# Reviewing a minibinder against serine acetyltransferase

The target is serine acetyltransferase.

Target sequence: MGVFSRIREDVAAARTHDPAARSNTEVFLAYSGLHAVWTYRLTNRLWRHGLRLPARLLSQFSRFLTGIEIHPGATIGRRLFIDHGMGVVIGETAELGDDVMLYHAVTLGGTSRHGVARGEKRHPTLEDGVTVGAGAKVLGPITIGAWSTIGANAVVTKDAPPSSLLVGIPAQARPAKPETAEHARGGNLLP

Starting binder: SEKEEKYREFLSRKSGSLFLLYGAMIMKKLDEGNLEEALKEIKEYAKSLKKLFEEHYEEIMKNVKMTPEERKRVEENMKNAEAIFKALEAL

In silico complex, binder last:
Amino acid sequence: MGVFSRIREDVAAARTHDPAARSNTEVFLAYSGLHAVWTYRLTNRLWRHGLRLPARLLSQFSRFLTGIEIHPGATIGRRLFIDHGMGVVIGETAELGDDVMLYHAVTLGGTSRHGVARGEKRHPTLEDGVTVGAGAKVLGPITIGAWSTIGANAVVTKDAPPSSLLVGIPAQARPAKPETAEHARGGNLLP
Amino acid sequence: SEKEEKYREFLSRKSGSLFLLYGAMIMKKLDEGNLEEALKEIKEYAKSLKKLFEEHYEEIMKNVKMTPEERKRVEENMKNAEAIFKALEAL
């Protein structure tokens, strides 16, 4: 899939998530969350080709422009949507599936463990369709199962199965209600 | 501050067009394994971003009334951006 097709896909996804979006041009020009993701795709390619300093420099520039820090080493799937995004941090070994949604001030962070090697997996994995509420902290090499919802300001340090609702400090996982799970997957409440 | 946030948003919008122009080409060169040409294009991208920032920095400093604190933060941000551009050009 080419760069322009991916950009169109991202713009379409953003319009699905944001009922205030009025046109493709508005989303392309005004949505800094998309600008951060698009820059990440460049920095990730630089990183994978061993051009790590240019990757890091452009990533820091993107952080300056958008308020969103995405490490070039992260693995991110299709249609990541970052709503507003100020204060979002995505660490080096984070893995995000397709259709993940992040609100502002979300941290996908590592743990400080003795013996962790350079580049060792230490950041979370968010499977497909996971939504992370504003201010939530998801920490360590844990896996959050597909279509789970993490509540605002939750502190998540343990694995959760698919279709979970995670709330609180420390977060407790419970099965999402059918109505909640439908909303998390972009059911009938959003266009 | 709100003025700083609007300045950053304005630059993000303007830089999006430069990403479309340069980013796609750089990724194509990388995918083709042409790392030397990719680095060359990264340097051109950095030069274009630098020019964009300098033009708008001058406009802001000339035309927008700022508190001493706001002015200091804008100046620091521009110094940081300039350092990034210099490092990219030196690759």

All structures and outcomes here come from a structure prediction model, not from measurement, and real binding may differ.

## The binder's first helix, from target H35 to H49

The first candidate is F19L/F53M. In the starting binder, F19 on helix 1 rests against the target's W38, and F53 on helix 2 meets the target's F61 and F64. The ranking is essentially unchanged, so the starting design remains the current lead. L19 reaches target W38 and T39 and M53 keeps both phenylalanine partners, while binder R13, A24 and M27 shed some contact. Hydrophobic bulk seems to suffice at these two positions without a ring.

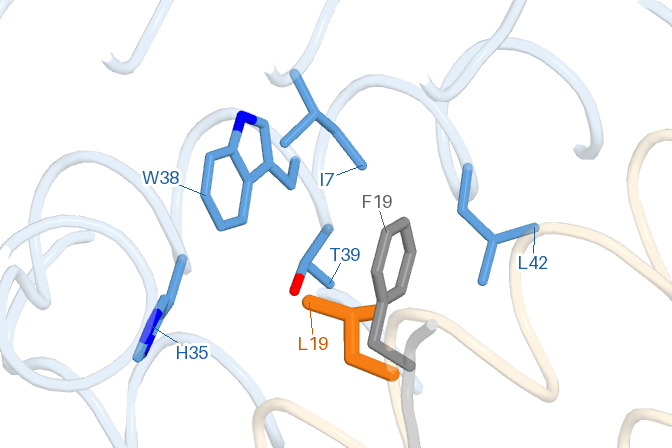
F19L near target W38 and T39, with the old side chain gray, the new one orange and target residues blue. The close-ups each come from a single predicted structure, whose polar contacts are dashed; only those that persist from model to model count as bonds in the text.

Next comes S12H/M27W/L30Q, all on helix 1. Binder S12 hydrogen-bonds to target H35, and M27 lies among target V3, R41, L42 and R45. Binder L30 contacts target R45, L46 and H49, with a backbone hydrogen bond to H49. The modelled interface deteriorates severely. The binder can no longer be placed reliably, so any explanation is tentative: tryptophan may crowd the space methionine filled, and glutamine brings a polar group to a leucine's site.

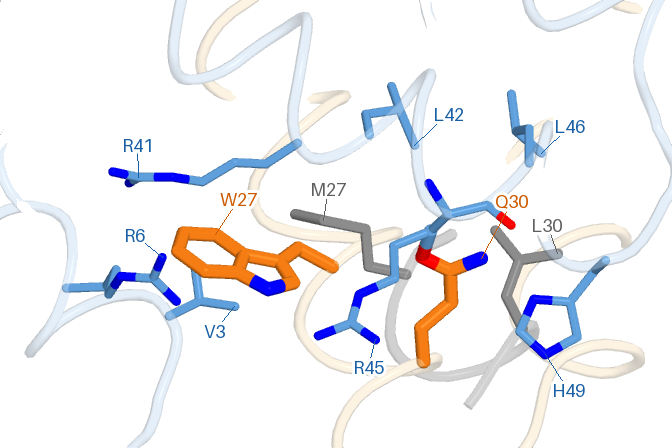
M27W and L30Q with target V3, R41, L42, R45, L46 and H49.

M27L/L30I changes two of the same residues, the methionine spanning target V3 to R45 and the leucine beside target H49. This candidate ranks lower. L27 retains target L42 and R45 but loses V3 and R41, while I30 keeps its neighbors without the backbone hydrogen bond. Leucine probably lacks methionine's reach, and isoleucine, which branches close to the backbone, may sit differently against the histidine.

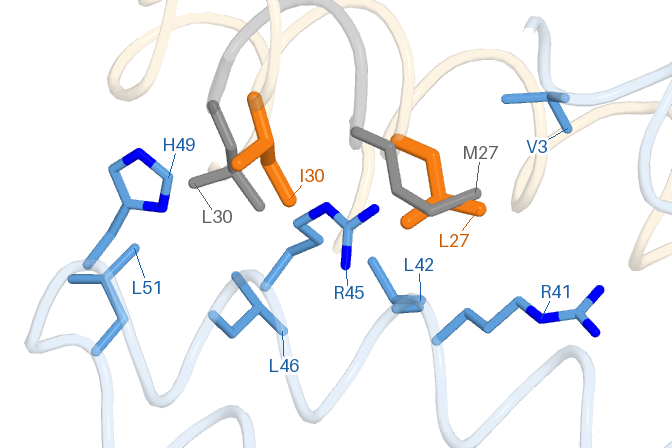
M27L and L30I among target V3, R41, L42, R45, L46 and H49.

S12R/F19V/L91S replaces the serine bonded to target H35, the phenylalanine on target W38, and the binder's last residue, which touches target P54. The combination is predicted to be tolerated, with no gain to displace the current lead. R12 lies along target S32, H35 and L65 and hydrogen-bonds to the L65 backbone. V19 and S91 only graze the target, and binder L20 trades target F4 for I7 and W38. Gains and losses may be cancelling.

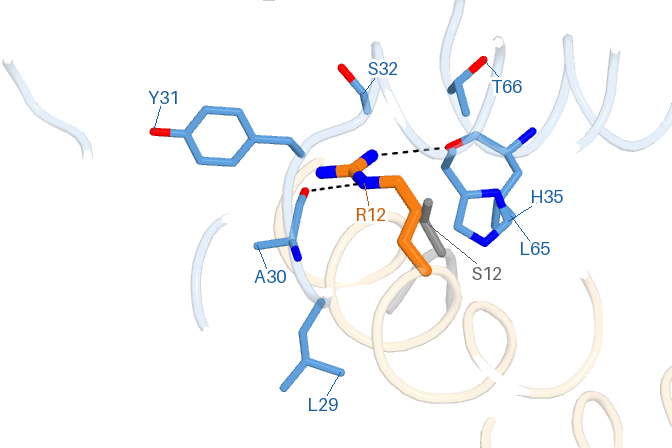
S12R beside target S32, H35 and L65.

## Around target L29, F61 and R45

In R13L/L49Q, the outgoing arginine on helix 1 touches target L29 and A30, and the outgoing leucine on helix 2 touches target F61. The result is a poorer predicted binder. L13 holds only L29, and Q49 still meets F61, with nearby contacts both gained and lost. Burying a polar amide against an aromatic ring is a plausible cost, though the swap at 13 could also be responsible.

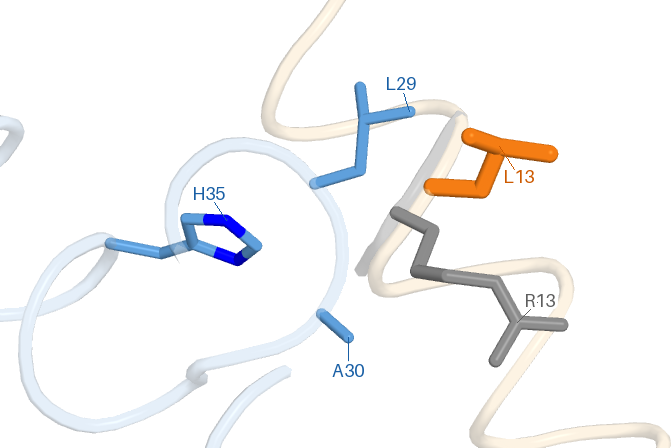
R13L near target L29, A30 and H35.

R13I/F53W/A87L alters the same arginine by target L29 and A30, the phenylalanine against target F61 and F64, and an alanine on helix 3 facing target L57. Together they are predicted to be damaging. I13 loses A30 and W53 loses F64, which binder N80 now touches, while L87 finds no partner beyond L57. The added bulk at 53 and 87 may simply fit less well.

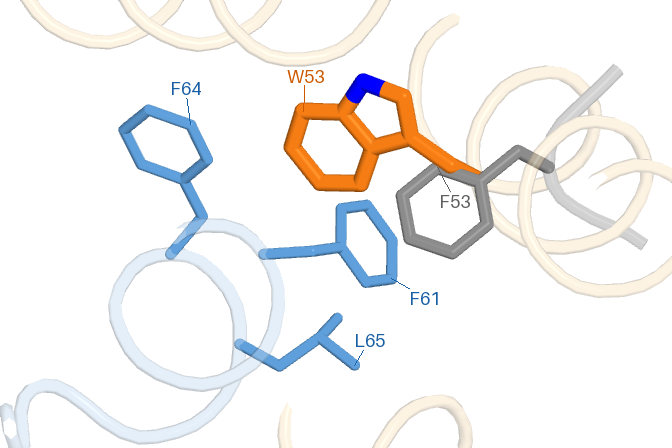
F53W with target F61, F64 and L65.

G23E/I42L/I84V takes one position from each helix. Binder G23 hardly reaches target L42, I42 contacts target L46, and I84 covers target L57, Q60 and F61. The modelled interface deteriorates. E23 meets target L42 and hydrogen-bonds to T39, and the new leucine keeps L46, but V84 holds only L57 and binder L88 loses target L58. The new hydrogen bond may not repay thinner packing along helix 3 and a charge in hydrophobic surroundings.

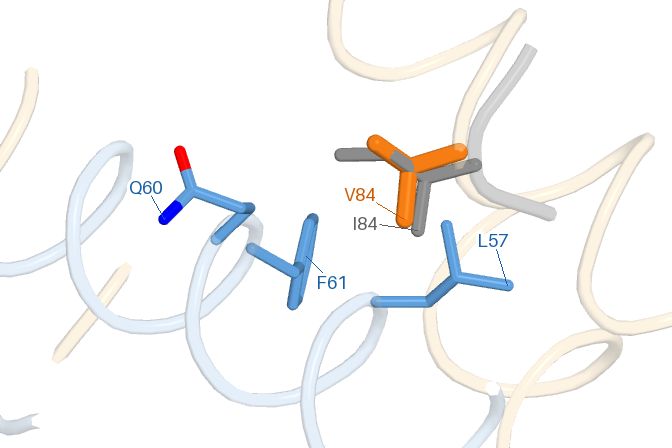
I84V facing target L57, Q60 and F61.

With R13Q/D31F/Y45N, the residues replaced are the arginine by target L29 and A30, the aspartate in a salt bridge with target R45, and the helix 2 tyrosine on target L42 and L58. This candidate ranks far lower, and the model settles on no dependable binding position. Phenylalanine cannot pair with a positive charge, and asparagine offers the two leucines little hydrophobic surface. Either loss could matter, as could the swap at 13.

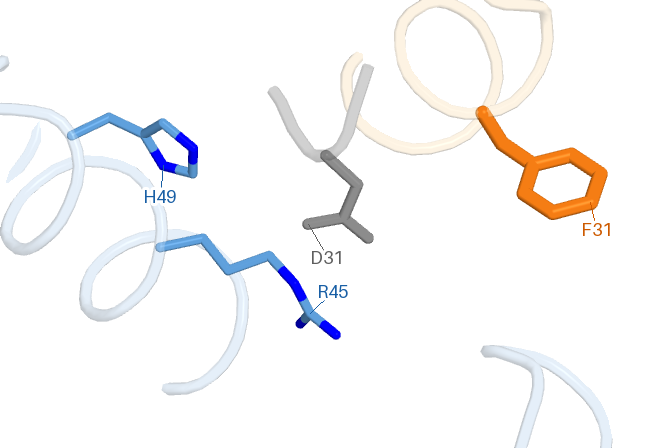
D31F by target R45 and H49, with the variant laid onto the earlier design's pose.

## Along the hydrophobic face, from target I7 to F64

R8F/F19L/L20M stays within helix 1, where R8 touches target F64 and L65, F19 touches target W38, and L20 touches target F4 and F28. It is a better predicted binder and becomes the current lead, so later candidates inherit all three swaps. F8 meets target F64, L19 meets W38 and T39, and M20 gives up F4 while spanning I7, F28 and W38. Binder A81 also gains target F64, though binder A24 loses target V3 and I84 loses target L57. A flexible methionine and an uncharged ring plausibly suit this nonpolar surface, but neither is tested alone.

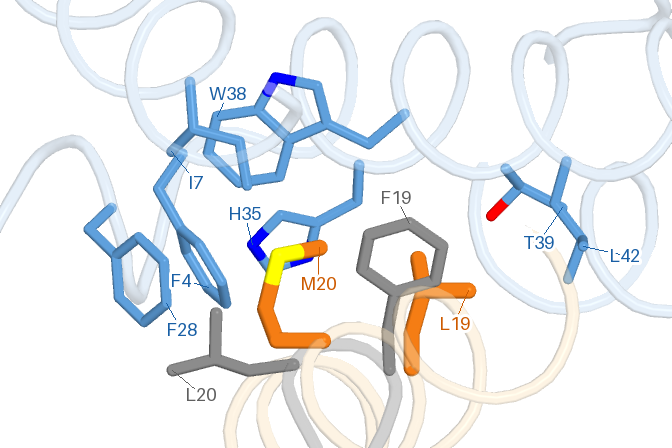
F19L and L20M among target F4, I7, F28, W38 and T39.

S15A/A24G edits two small helix 1 residues that just brush target L65 and F4, respectively. The modelled interface is about as good as before, and the current lead stays. A15 still skims L65, and G24 has no lasting target contact, so these side chains seem to contribute little in this design.

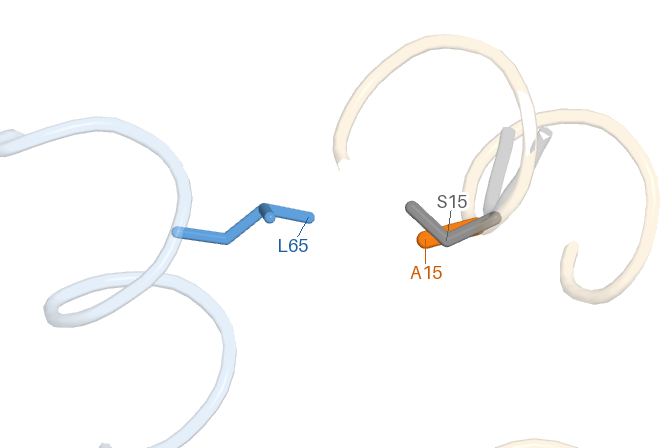
S15A next to target L65.

L30F/N77G replaces the leucine set against target R45, L46 and H49 and a helix 3 asparagine that touches target F64. The pair is predicted to be severely damaging, leaving no trustworthy pose to inspect. A rigid ring may not fit the site at 30, and glycine may loosen helix 3 as well as removing a side chain.

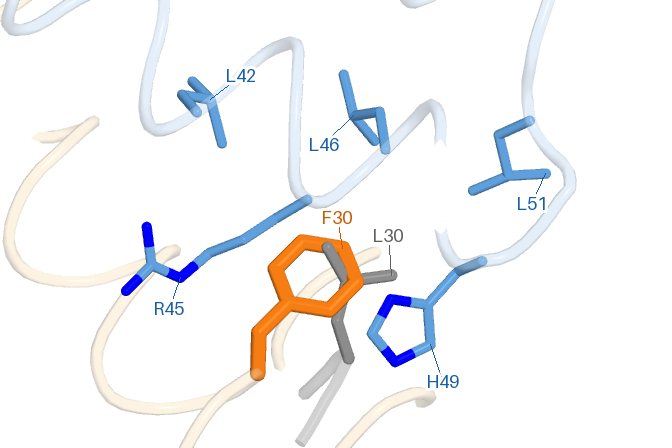
L30F with target L42, R45, L46, H49 and L51.

In G23M/L35N/A87W, the glycine is marginally in reach of target L42, the helix 2 leucine contacts target H49, and the alanine faces target L57. The candidate ranks below the current lead. M23 now lies on target L42, N35 shifts from H49 to L51, and W87 still meets only L57. Losing hydrophobic cover over H49 may hurt, and the two larger side chains may bring more crowding than useful contact.

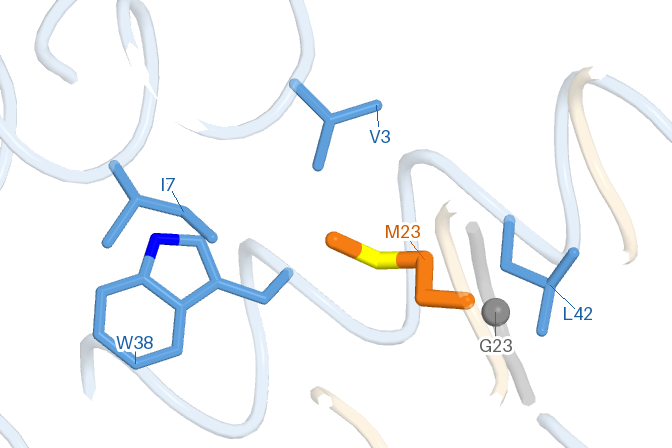
G23M near target V3, I7, W38 and L42.

R13V/L30I/A87L revisits the arginine on target L29, the leucine hydrogen-bonded through its backbone to target H49, and the alanine by target L57. Predicted binding is poorer. V13 touches target L29 and A30, L87 stays on L57, and binder M20 loses target I7 amid small gains elsewhere. I30 again keeps its neighbors and lacks the hydrogen bond, which suggests, without isolating the effect, that leucine's shape matters here.

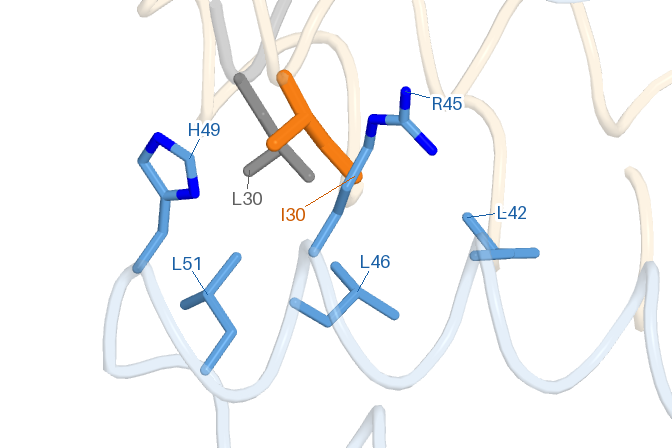
L30I beside target R45, L46 and H49.

S12P/L88E changes the serine that hydrogen-bonds to target H35 and the helix 3 leucine that lies on target L57 and L58. The ranking falls steeply, and the binder's position becomes uncertain. Both swaps are suspects: proline tends to break a helix, and glutamate would put a charge against two leucines.

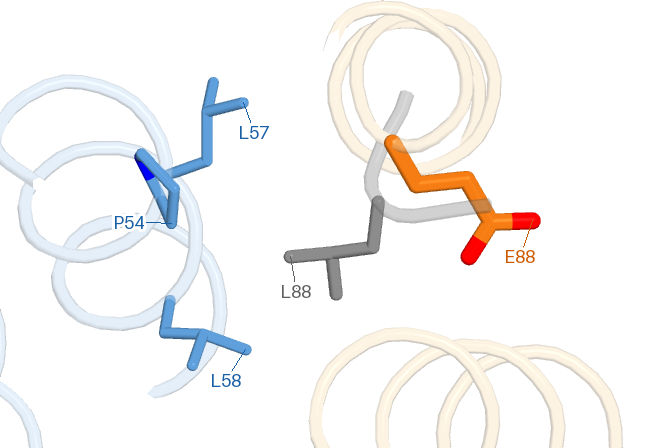
L88E facing target P54, L57 and L58.

## Target L58, the F61–F64 pair and W38

Y45M/I60V involves two helix 2 residues. In the current lead Y45 contacts target L58, while I60 makes no consistent contact with the target. The modelled interface improves greatly, and this candidate takes over as the current lead. M45 keeps L58 and V60 stays out of contact. Elsewhere, binder S15 settles against target L65, binder L39 gains target P54, and binder L19 moves from target W38 and T39 to F61. A slimmer side chain at 45 may let the helices reseat, or V60 may adjust the binder's own packing, but the contacts do not explain so large a gain.

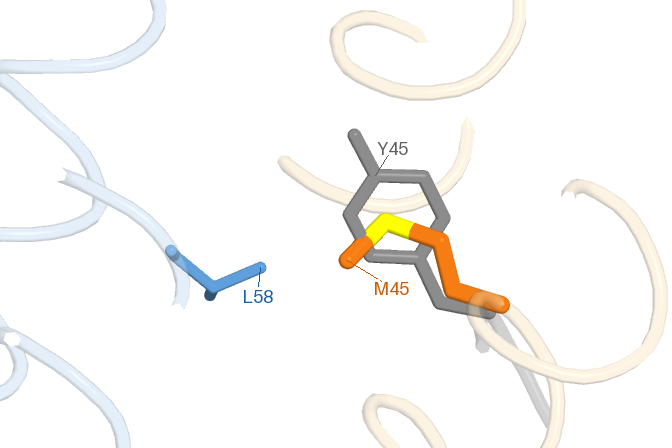
Y45M against target L58.

K6A/N77D/A81N replaces a helix 1 lysine with no regular target partner and two helix 3 residues that both touch target F64. The swaps are predicted to be tolerated, and the current lead is kept. A6 remains free of contact, D77 keeps F64, and N81 meets both F61 and F64. Binder I84 exchanges target F64 for L57 and Q60, among other shifts. Positions 77 and 81 probably lie near enough to the rim to accept polar groups.

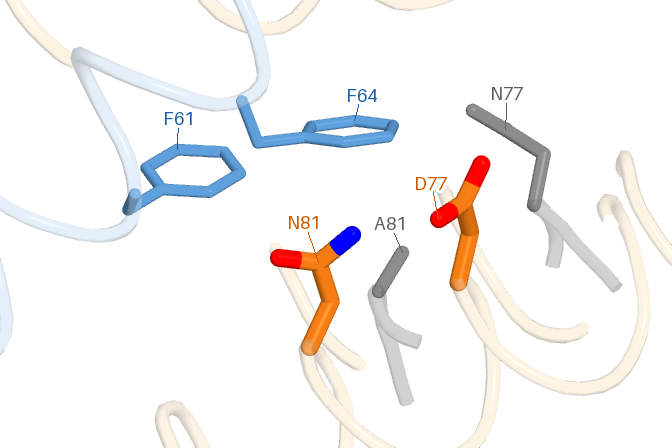
N77D and A81N by target F61 and F64.

R13Q/M20E/F53L alters the arginine on target L29, the methionine spanning target I7, F28 and W38, and the phenylalanine on target F61 and F64. This is a much poorer predicted binder. Q13 barely reaches the target, E20 retains only W38, and L53 retains only F61. Binder I84 loses target F64 too, although S12 gains a hydrogen bond to the target's L65 backbone. A charge in the hydrophobic site at 20 is a likely cost, perhaps compounded by the exposure of F64.

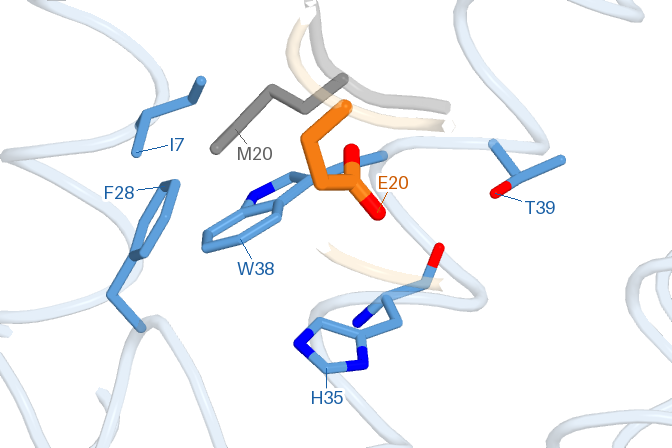
M20E among target I7, F28 and W38.

## The resulting interface

The best design carries R8F/F19L/L20M/Y45M/I60V. It ranks far higher than the starting binder, and its interface is predicted with confidence.

Final binder: SEKEEKYFEFLSRKSGSLLMLYGAMIMKKLDEGNLEEALKEIKEMAKSLKKLFEEHYEEVMKNVKMTPEERKRVEENMKNAEAIFKALEAL

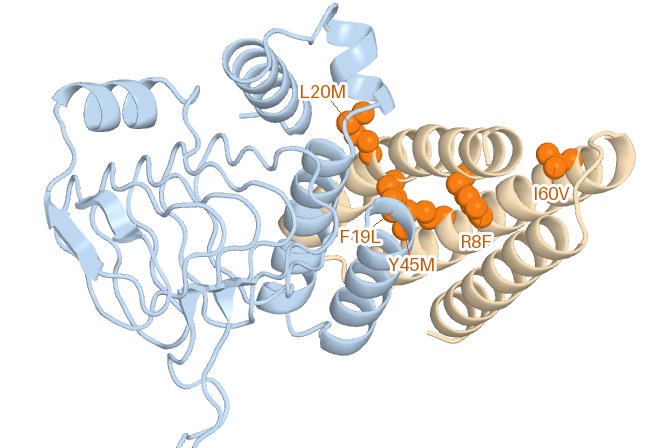
The whole final complex, with the target pale blue, the binder pale orange and side chains that differ from the start as orange spheres.

The predictions favor a broad hydrophobic face built from all three binder helices, though every position is judged only in combination with others. On helix 1, they favor long, flexible methionines at 20, facing target I7, F28 and W38, and at 27, facing target V3, L42 and R45. Leucine is preferred at 30, where it keeps the backbone hydrogen bond to target H49, and the neighboring D31 supplies a salt bridge to target R45.

On helices 2 and 3, the favored pattern sets binder M45 and L88 against target L58, and binder L49, F53, I84 and F85 over the target's F61–F64 patch. Methionine also appears acceptable at 53, whereas tryptophan and leucine there lose F64. Binder positions 6, 15, 19, 24, 81 and 91 have some latitude, as does 12 for arginine and 77 for aspartate.

The predictions disfavor candidates with charged or polar side chains at binder positions 20, 30, 35, 45, 49 or 88, large rings at 27 or 30, or proline at 12. Every candidate that replaces binder R13 or enlarges G23 or A87 also ranks lower, so the cautious choice is to keep the arginine and leave those two residues small.